Q: What chemical problem does this site pose for a binder?

A: The target, a nucleotidyltransferase domain-containing protein from Streptococcus, presents hydrophobic side chains interspersed with charged ones, mostly acidic. A binder has to cover the greasy parts while leaving polar groups with partners or access to water.

Q: Here is the target: MVYAIEEIKDKIQPIAEKYKLPIVYLFGSYARNEADDESDIDIAVSVQDLDITGFELLDLEAEIKSSFSVPVDFLVVEDIELGKSPIAIQVKKNFEKEKVKLYETGSVRKRLLLS

And here is the starting design, a 94-residue helical minibinder: MKSLKERFREMIEATIEQSEGRPTERSAAADAPRIARVTEIEAKINGLSAEEGLEIIEEIFEELEEEVESEEERKYQQLVRRYFREYWEARASQ

Predicted complex (target, then binder):
Amino acid sequence: MVYAIEEIKDKIQPIAEKYKLPIVYLFGSYARNEADDESDIDIAVSVQDLDITGFELLDLEAEIKSSFSVPVDFLVVEDIELGKSPIAIQVKKNFEKEKVKLYETGSVRKRLLLS
Amino acid sequence: MKSLKERFREMIEATIEQSEGRPTERSAAADAPRIARVTEIEAKINGLSAEEGLEIIEEIFEELEEEVESEEERKYQQLVRRYFREYWEARASQ
Repeated sequence: MVYAIEEIKDKIQPIAEKYKLPIVYLFGSYARNEADDESDIDIAVSVQDLDITGFELLDLEAEIKSSFSVPVDFLVVEDIELGKSPIAIQVKKNFEKEKVKLYETGSVRKRLLLS
Repeated sequence: MKSLKERFREMIEATIEQSEGRPTERSAAADAPRIARVTEIEAKINGLSAEEGLEIIEEIFEELEEEVESEEERKYQQLVRRYFREYWEARASQ
């Protein structure tokens, strides 16, 4: 099964609103339009200036992962930015090249027009 | 009610167990930052300094290393511990 990006956005929207996330990105094969039946969904959330507990972050991860019938890789944007190892630097480079916005605070107007 | 250390240990164990079939530097580098973020936030909420929080985490890794039964498991735990510490230090310097 391969999700359309618009399906992914529809599932992410209510979760992002609930947790008051500033931004959610897609990256990896789905963002590149190269996903197949074996592909994970790669999602990165921003928690910039968010008053979230560590256990609430784990709840968020679980809620996002449970929304899909395929495996989901869950990363935090601000953690990607801190990595200093060669592998972490490559992840950061790929993320910046590939990222596609799934959600941003302030895009609620489009959702209201479509419902 | 579980203590803070018990909850941290459970999270670290789950991370290690999920990756045991694929003990690679990439999987350690992907998973350790998230668990370090969670534990650092919870340590602060519980009134711990960064040093006190890290001391609890290091105790957990030391205890887990004593329980390891294979060299492969030990090597992967050491990778996870190394990346965890690198992220913790980078975040604390923020």

How are variants judged?

A: Structures and outcomes are computed rather than measured, with each swap's effect inferred from how the predicted interface scores. Every variant is built on, and compared with, the best design so far, the incumbent.

Q: What does E42D do in the binder's second helix?

A: Predicted affinity is far lower. E42 lies against target G54 and F55 and hydrogen-bonds to their backbone. Aspartate keeps the charge but is one carbon shorter, so it may not reach, though the variant has no reliable pose to confirm this.

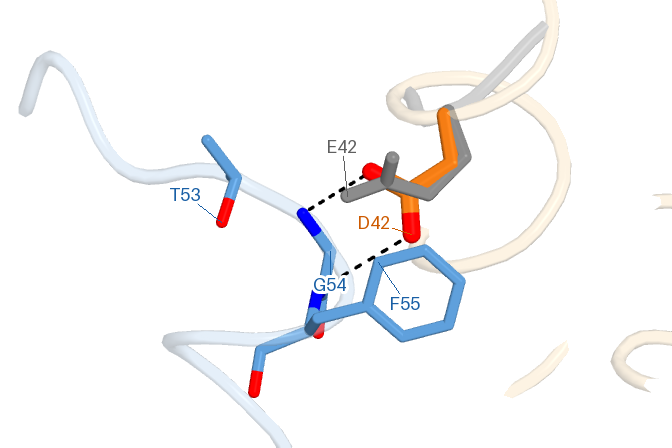
E42D is shown with the old side chain gray, the new one orange, and target T53, G54 and F55 blue. Dashes in these pictures mark polar contacts in a single prediction; the text counts only contacts that most of the models share.

Q: And Q94L, at the binder's C-terminus?

A: It is predicted to weaken binding greatly. Q94 rests on target L82, which might seem a natural partner for leucine. The variant cannot be placed with confidence, however, and that contact does not explain so large a loss.

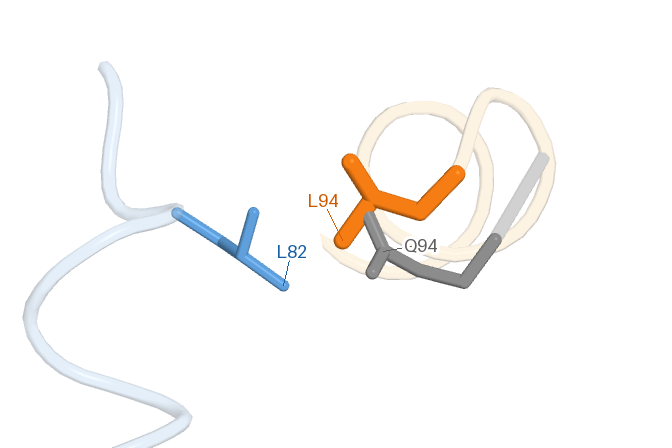
Q94L is shown beside target L82.

Q: What about R37A?

A: This variant is superior by the score and becomes the incumbent. R37 touches target L57 and V76 and forms a salt bridge with D79, whereas alanine only grazes L57 and D79. Elsewhere, binder L4 and F8 gain contact with target F55, although binder D31 nears the like-charged target E61. Removing the long side chain may let the binder settle better.

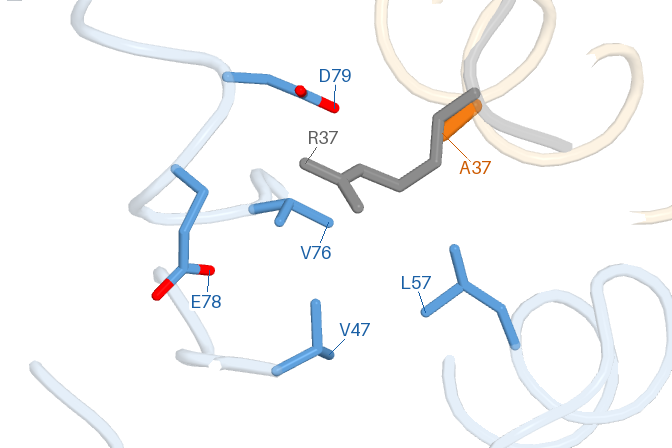
R37A is shown with target L57, V76 and D79.

Q: How does I41L fare?

A: Predicted affinity is lower, so isoleucine stays. Both isomers sit against target T53 and G54, leaving the difference unexplained by the contacts.

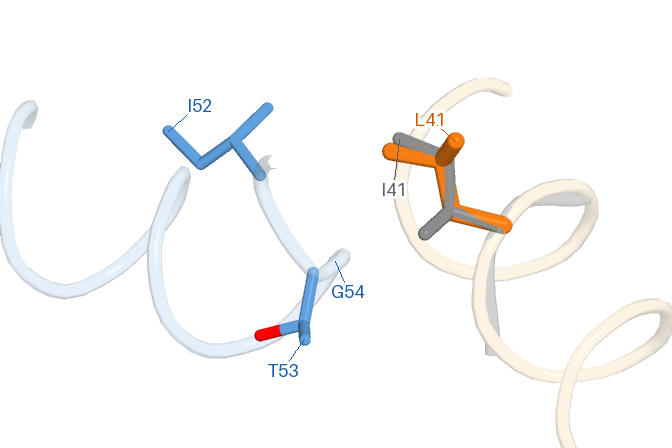
I41L appears beside target I52, T53 and G54.

Q: What happens with E42W?

A: It is far inferior by the score, with no dependable bound arrangement. Tryptophan is bulky and lacks a carboxylate, so it probably cannot replace the hydrogen bonds from E42 to the backbone of target G54 and F55.

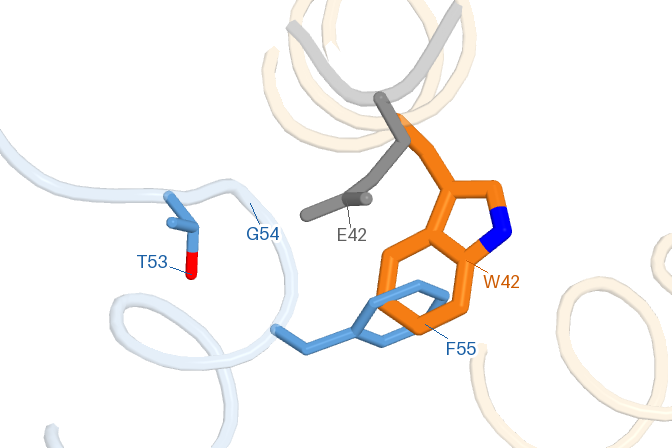
E42W is overlaid on the earlier design's pose, near target T53, G54 and F55.

Q: And A29L, earlier in that helix?

A: This swap is predicted to strengthen binding and is carried forward. Alanine scarcely reaches target I87, while leucine nestles against I87 and A88, plausibly covering more hydrophobic surface. The close approach of binder D31 to target E61 also disappears, as does a contact between binder E86 and target K84.

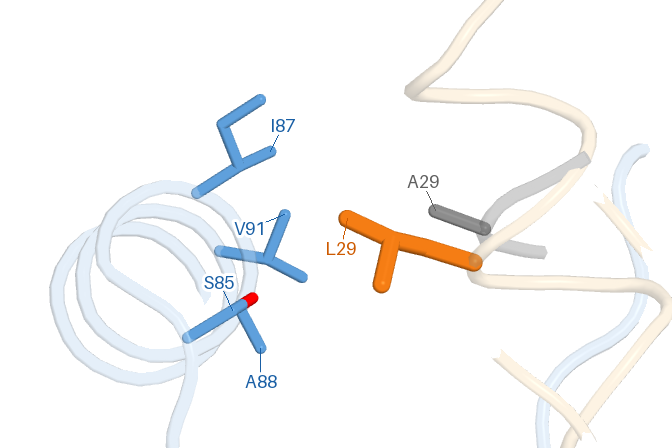
A29L is shown with target S85, I87, A88 and V91.

Q: What comes of L4F/E42Y/Y87S?

A: Predicted affinity is much lower, and the binder's placement becomes uncertain. In the incumbent, L4 meets target F55, E42 bonds to the target backbone, and Y87 covers target L82 and G83. Losing E42 is a reasonable suspect given the earlier swaps, but these three effects cannot be separated.

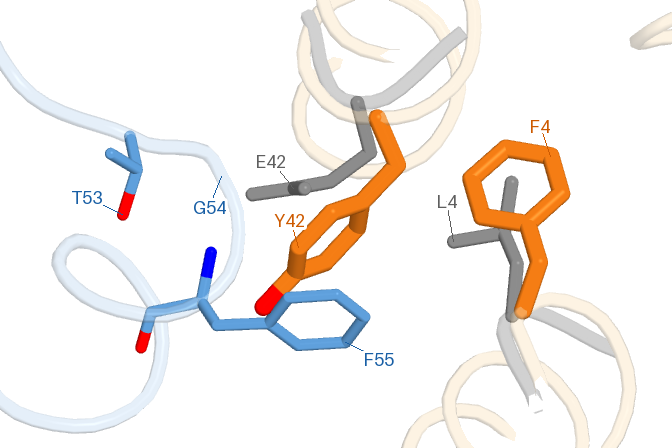
E42Y and L4F are overlaid on the earlier design's pose, beside target T53, G54 and F55.

Q: How about A30I/A37H/Y83F?

A: Predicted affinity is higher, and all three swaps enter the incumbent. Binder I30 presses against target D73 and L75, which alanine only brushed. H37 makes fuller contact with target L57 and D79 and hydrogen-bonds to D79. In the fourth helix, position 83 trades target S85 for the greasier I87, and binder L29 also reaches target V91. Each change looks chemically suitable, but none can be credited alone.

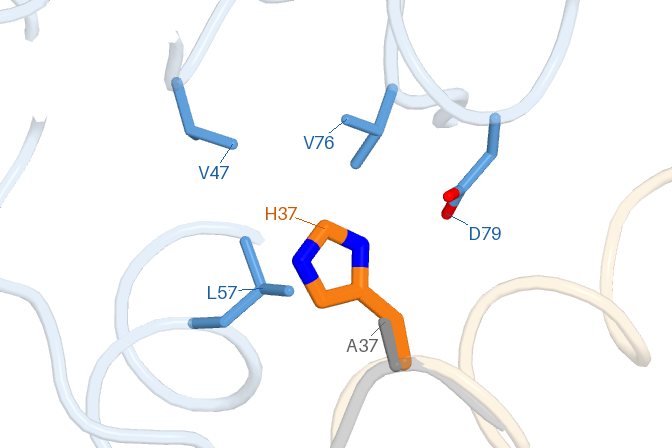
A37H is shown with target V47, L57, V76 and D79.

Q: What does R7F/L29I/R34K give?

A: It is about level by the score, so the incumbent stays. Binder F7 adds target L58 to the contact with F55, I29 loses target V91, and K34 keeps the salt bridge to target E61 but leaves L58. Binder L4 and F8 also come away from target F55. Gains and losses may cancel.

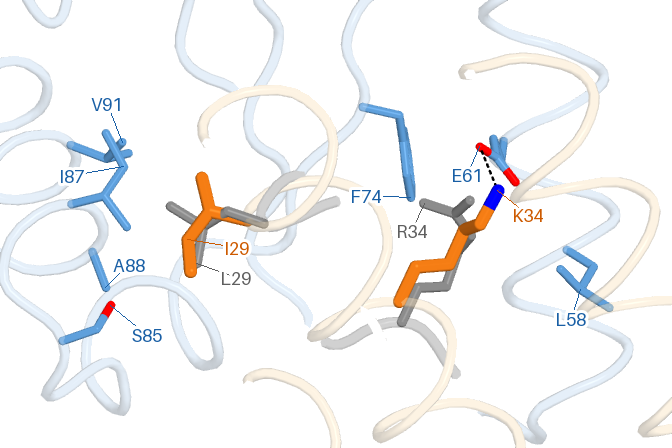
L29I and R34K appear with target L58, E61, I87, A88 and V91.

Q: What does I41L do on this incumbent?

A: Predicted affinity is essentially unchanged, and the swap is not kept. Leucine again preserves the contacts with target T53 and G54. Its earlier penalty apparently depends on the surrounding design.

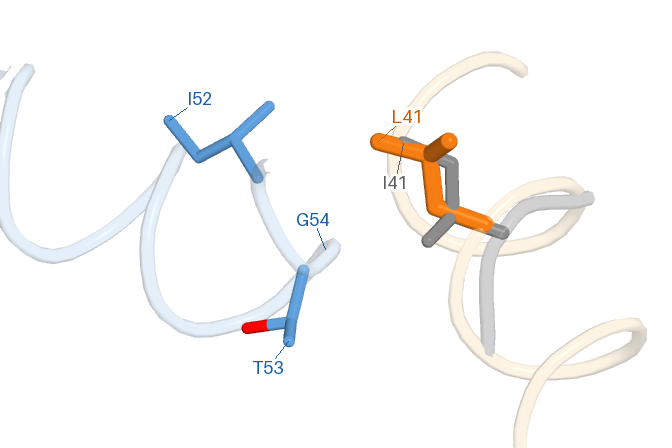
I41L is shown against target I52, T53 and G54.

Q: And V38M, in the second helix?

A: It is predicted to weaken binding sharply. Valine fits against target G54 and L58, and methionine adds L57. But the binder's first helix rearranges its contacts: L4 and F8 lose target F55, while M11 moves from target L58 to G54 and F55. The longer side chain may disturb the neighboring fit.

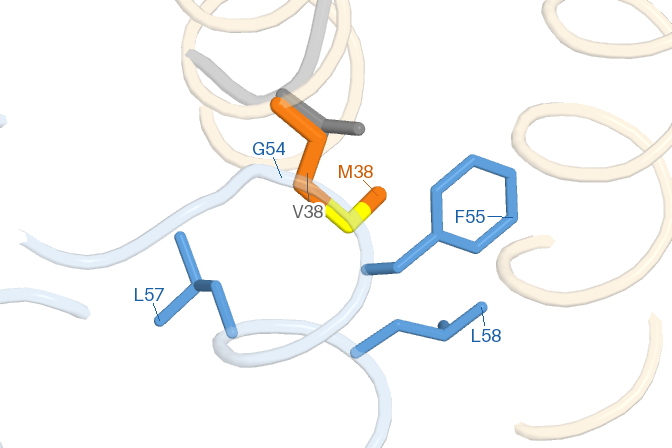
V38M is shown among target G54, F55, L57 and L58.

Q: What is the effect of E42N?

A: The variant is far inferior by the score. Asparagine still touches target F55, but the backbone hydrogen bonds to G54 and F55 are gone. Backbone NH groups at the start of a helix welcome a carboxylate, and all the replacements here suggest that both glutamate's reach and its charge matter.

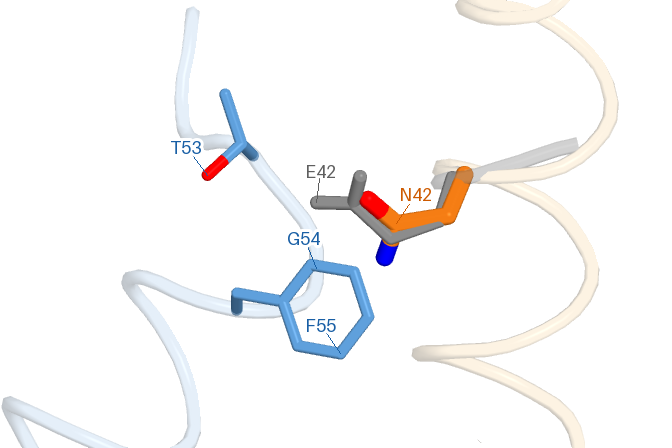
E42N appears beside target T53, G54 and F55.

Q: How does V38Y compare with the incumbent?

A: Predicted affinity is lower. Tyrosine keeps valine's contacts, adds target L57 and hydrogen-bonds to target E61. Yet binder L4 and F8 again lose target F55, and binder Q18 loses its hydrogen bond to target K65. As with methionine, extra bulk seems to cost more nearby than it gains locally.

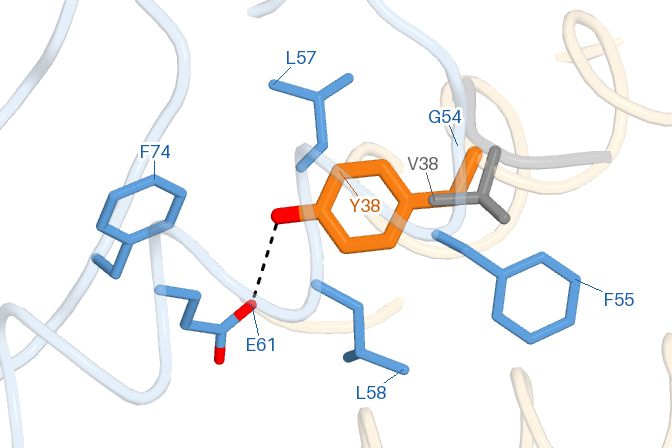
V38Y is shown with target G54, L57, L58 and E61.

Q: What about R7I/E25Y/V38W?

A: Together they are predicted to weaken binding greatly, and no trustworthy pose emerges. Beforehand, R7 lies on target F55, E25 on target I87, and V38 on target G54 and L58. Crowding by tryptophan would fit the other results at 38, but its companions may contribute.

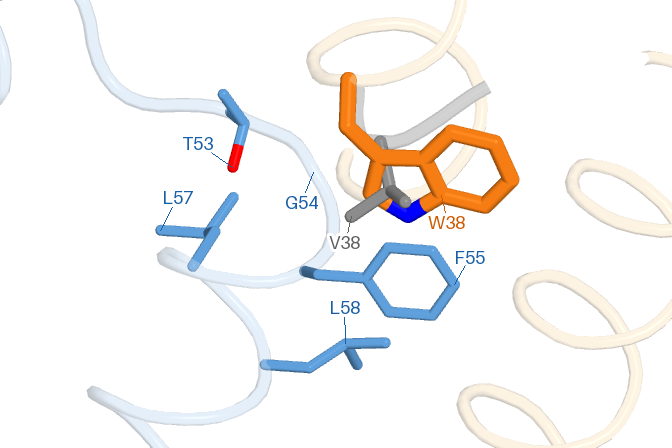
V38W appears among target G54, F55, L57 and L58.

Q: And L29Y/P33L/R34Y?

A: By the score, it is far inferior. Binder Y29 retains target I87, A88 and V91, and L33 retains target D79. Y34 adds contacts with target L57 and F74 but replaces the salt bridge to E61 with a hydrogen bond. Losing a positive charge by an acidic surface may hurt, although that swap is not isolated.

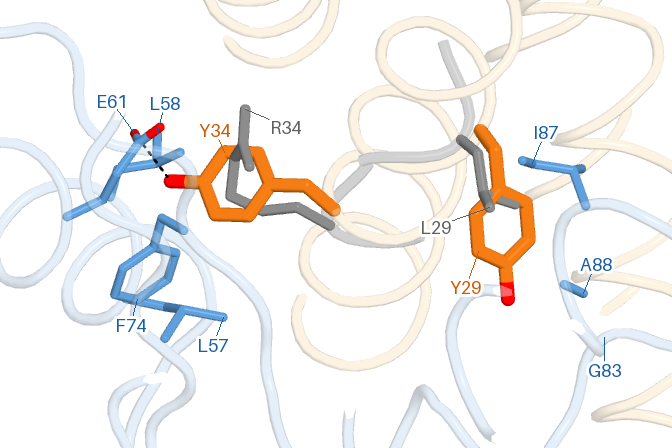
R34Y and L29Y are shown with target L57, E61, F74, I87 and A88.

Q: What happens with I41V?

A: Predicted affinity holds about steady, leaving the incumbent in place. Valine still meets target T53 and G54, so isoleucine's extra carbon appears to add little.

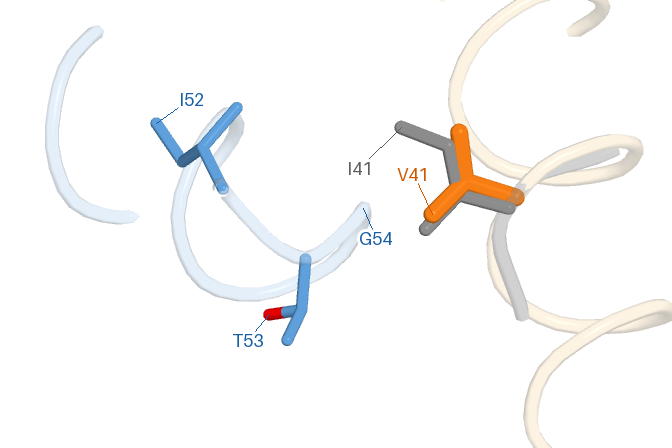
I41V is shown beside target I52, T53 and G54.

Q: And E86T, in the fourth helix?

A: It roughly ties by the score and is not adopted. E86 hydrogen-bonds to the backbone of target K84 and S85, whereas threonine makes no consistent target contact. Binder L4, L29 and Q94 lose contacts too. These backbone bonds seem dispensable, though the contacts do not reveal why.

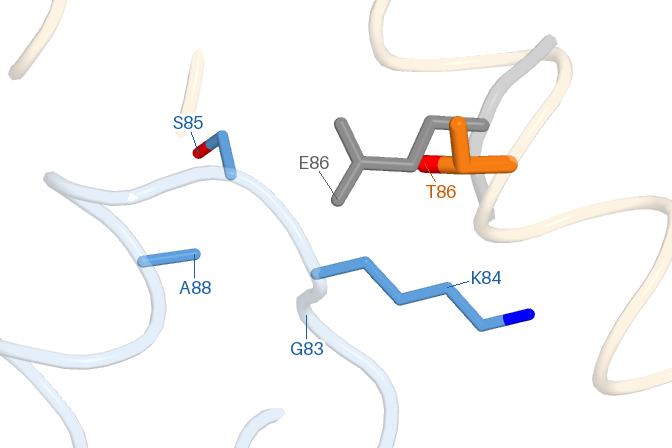
E86T appears with target G83, K84, S85 and A88.

Q: What does I41H do?

A: Predicted binding is about the same, so isoleucine remains. Histidine keeps target T53 but loses G54, while binder E42 gains a hydrogen bond to T53. Other contacts come and go, and the position evidently accommodates a polar ring.

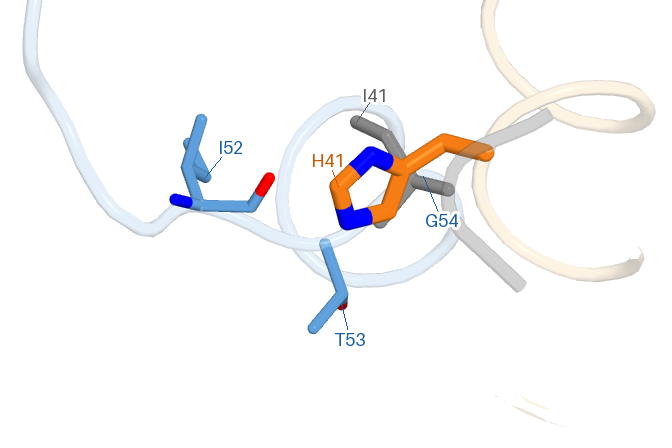
I41H is shown near target I52, T53 and G54.

Q: Which design is best overall?

A: The incumbent carrying A29L/A30I/R37H/Y83F, whose histidine arrives by way of alanine. Its predicted affinity is far higher than the starting design's, and its interface is modelled with confidence.

Its sequence is: MKSLKERFREMIEATIEQSEGRPTERSALIDAPRIAHVTEIEAKINGLSAEEGLEIIEEIFEELEEEVESEEERKYQQLVRRFFREYWEARASQ

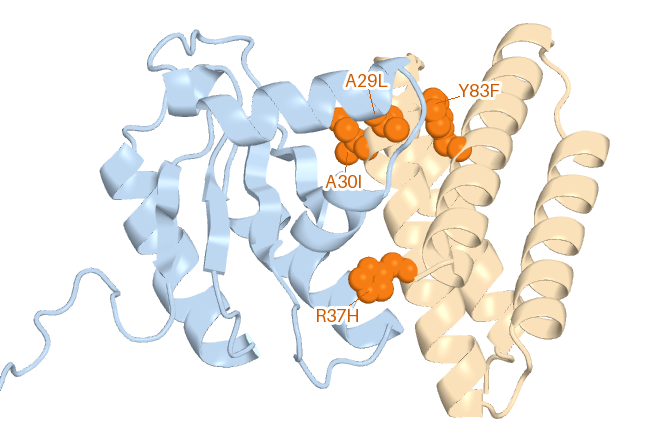
The whole final complex shows the target pale blue, the binder pale orange, and side chains differing from the start as orange spheres.

Q: So what does this target want from a binder?

A: The predictions favor glutamate at binder position 42, bonding to the backbone of target G54 and F55, and a compact valine at 38, with binder L4 and F8 nearby on target F55. They also favor leucine at 29 against the hydrophobic patch around target I87. Isoleucine at 30, histidine at 37 facing target D79, and phenylalanine at 83 are supported as a group. A positive side chain at 34 opposite target E61 looks useful, though that evidence comes from combined swaps.

Binder positions 41 and 86 are more forgiving in the final design. The predictions argue against replacing E42, enlarging V38 or putting leucine at 94. They also argue against judging a side chain by its own contacts alone, since a local gain can accompany a poorer fit elsewhere.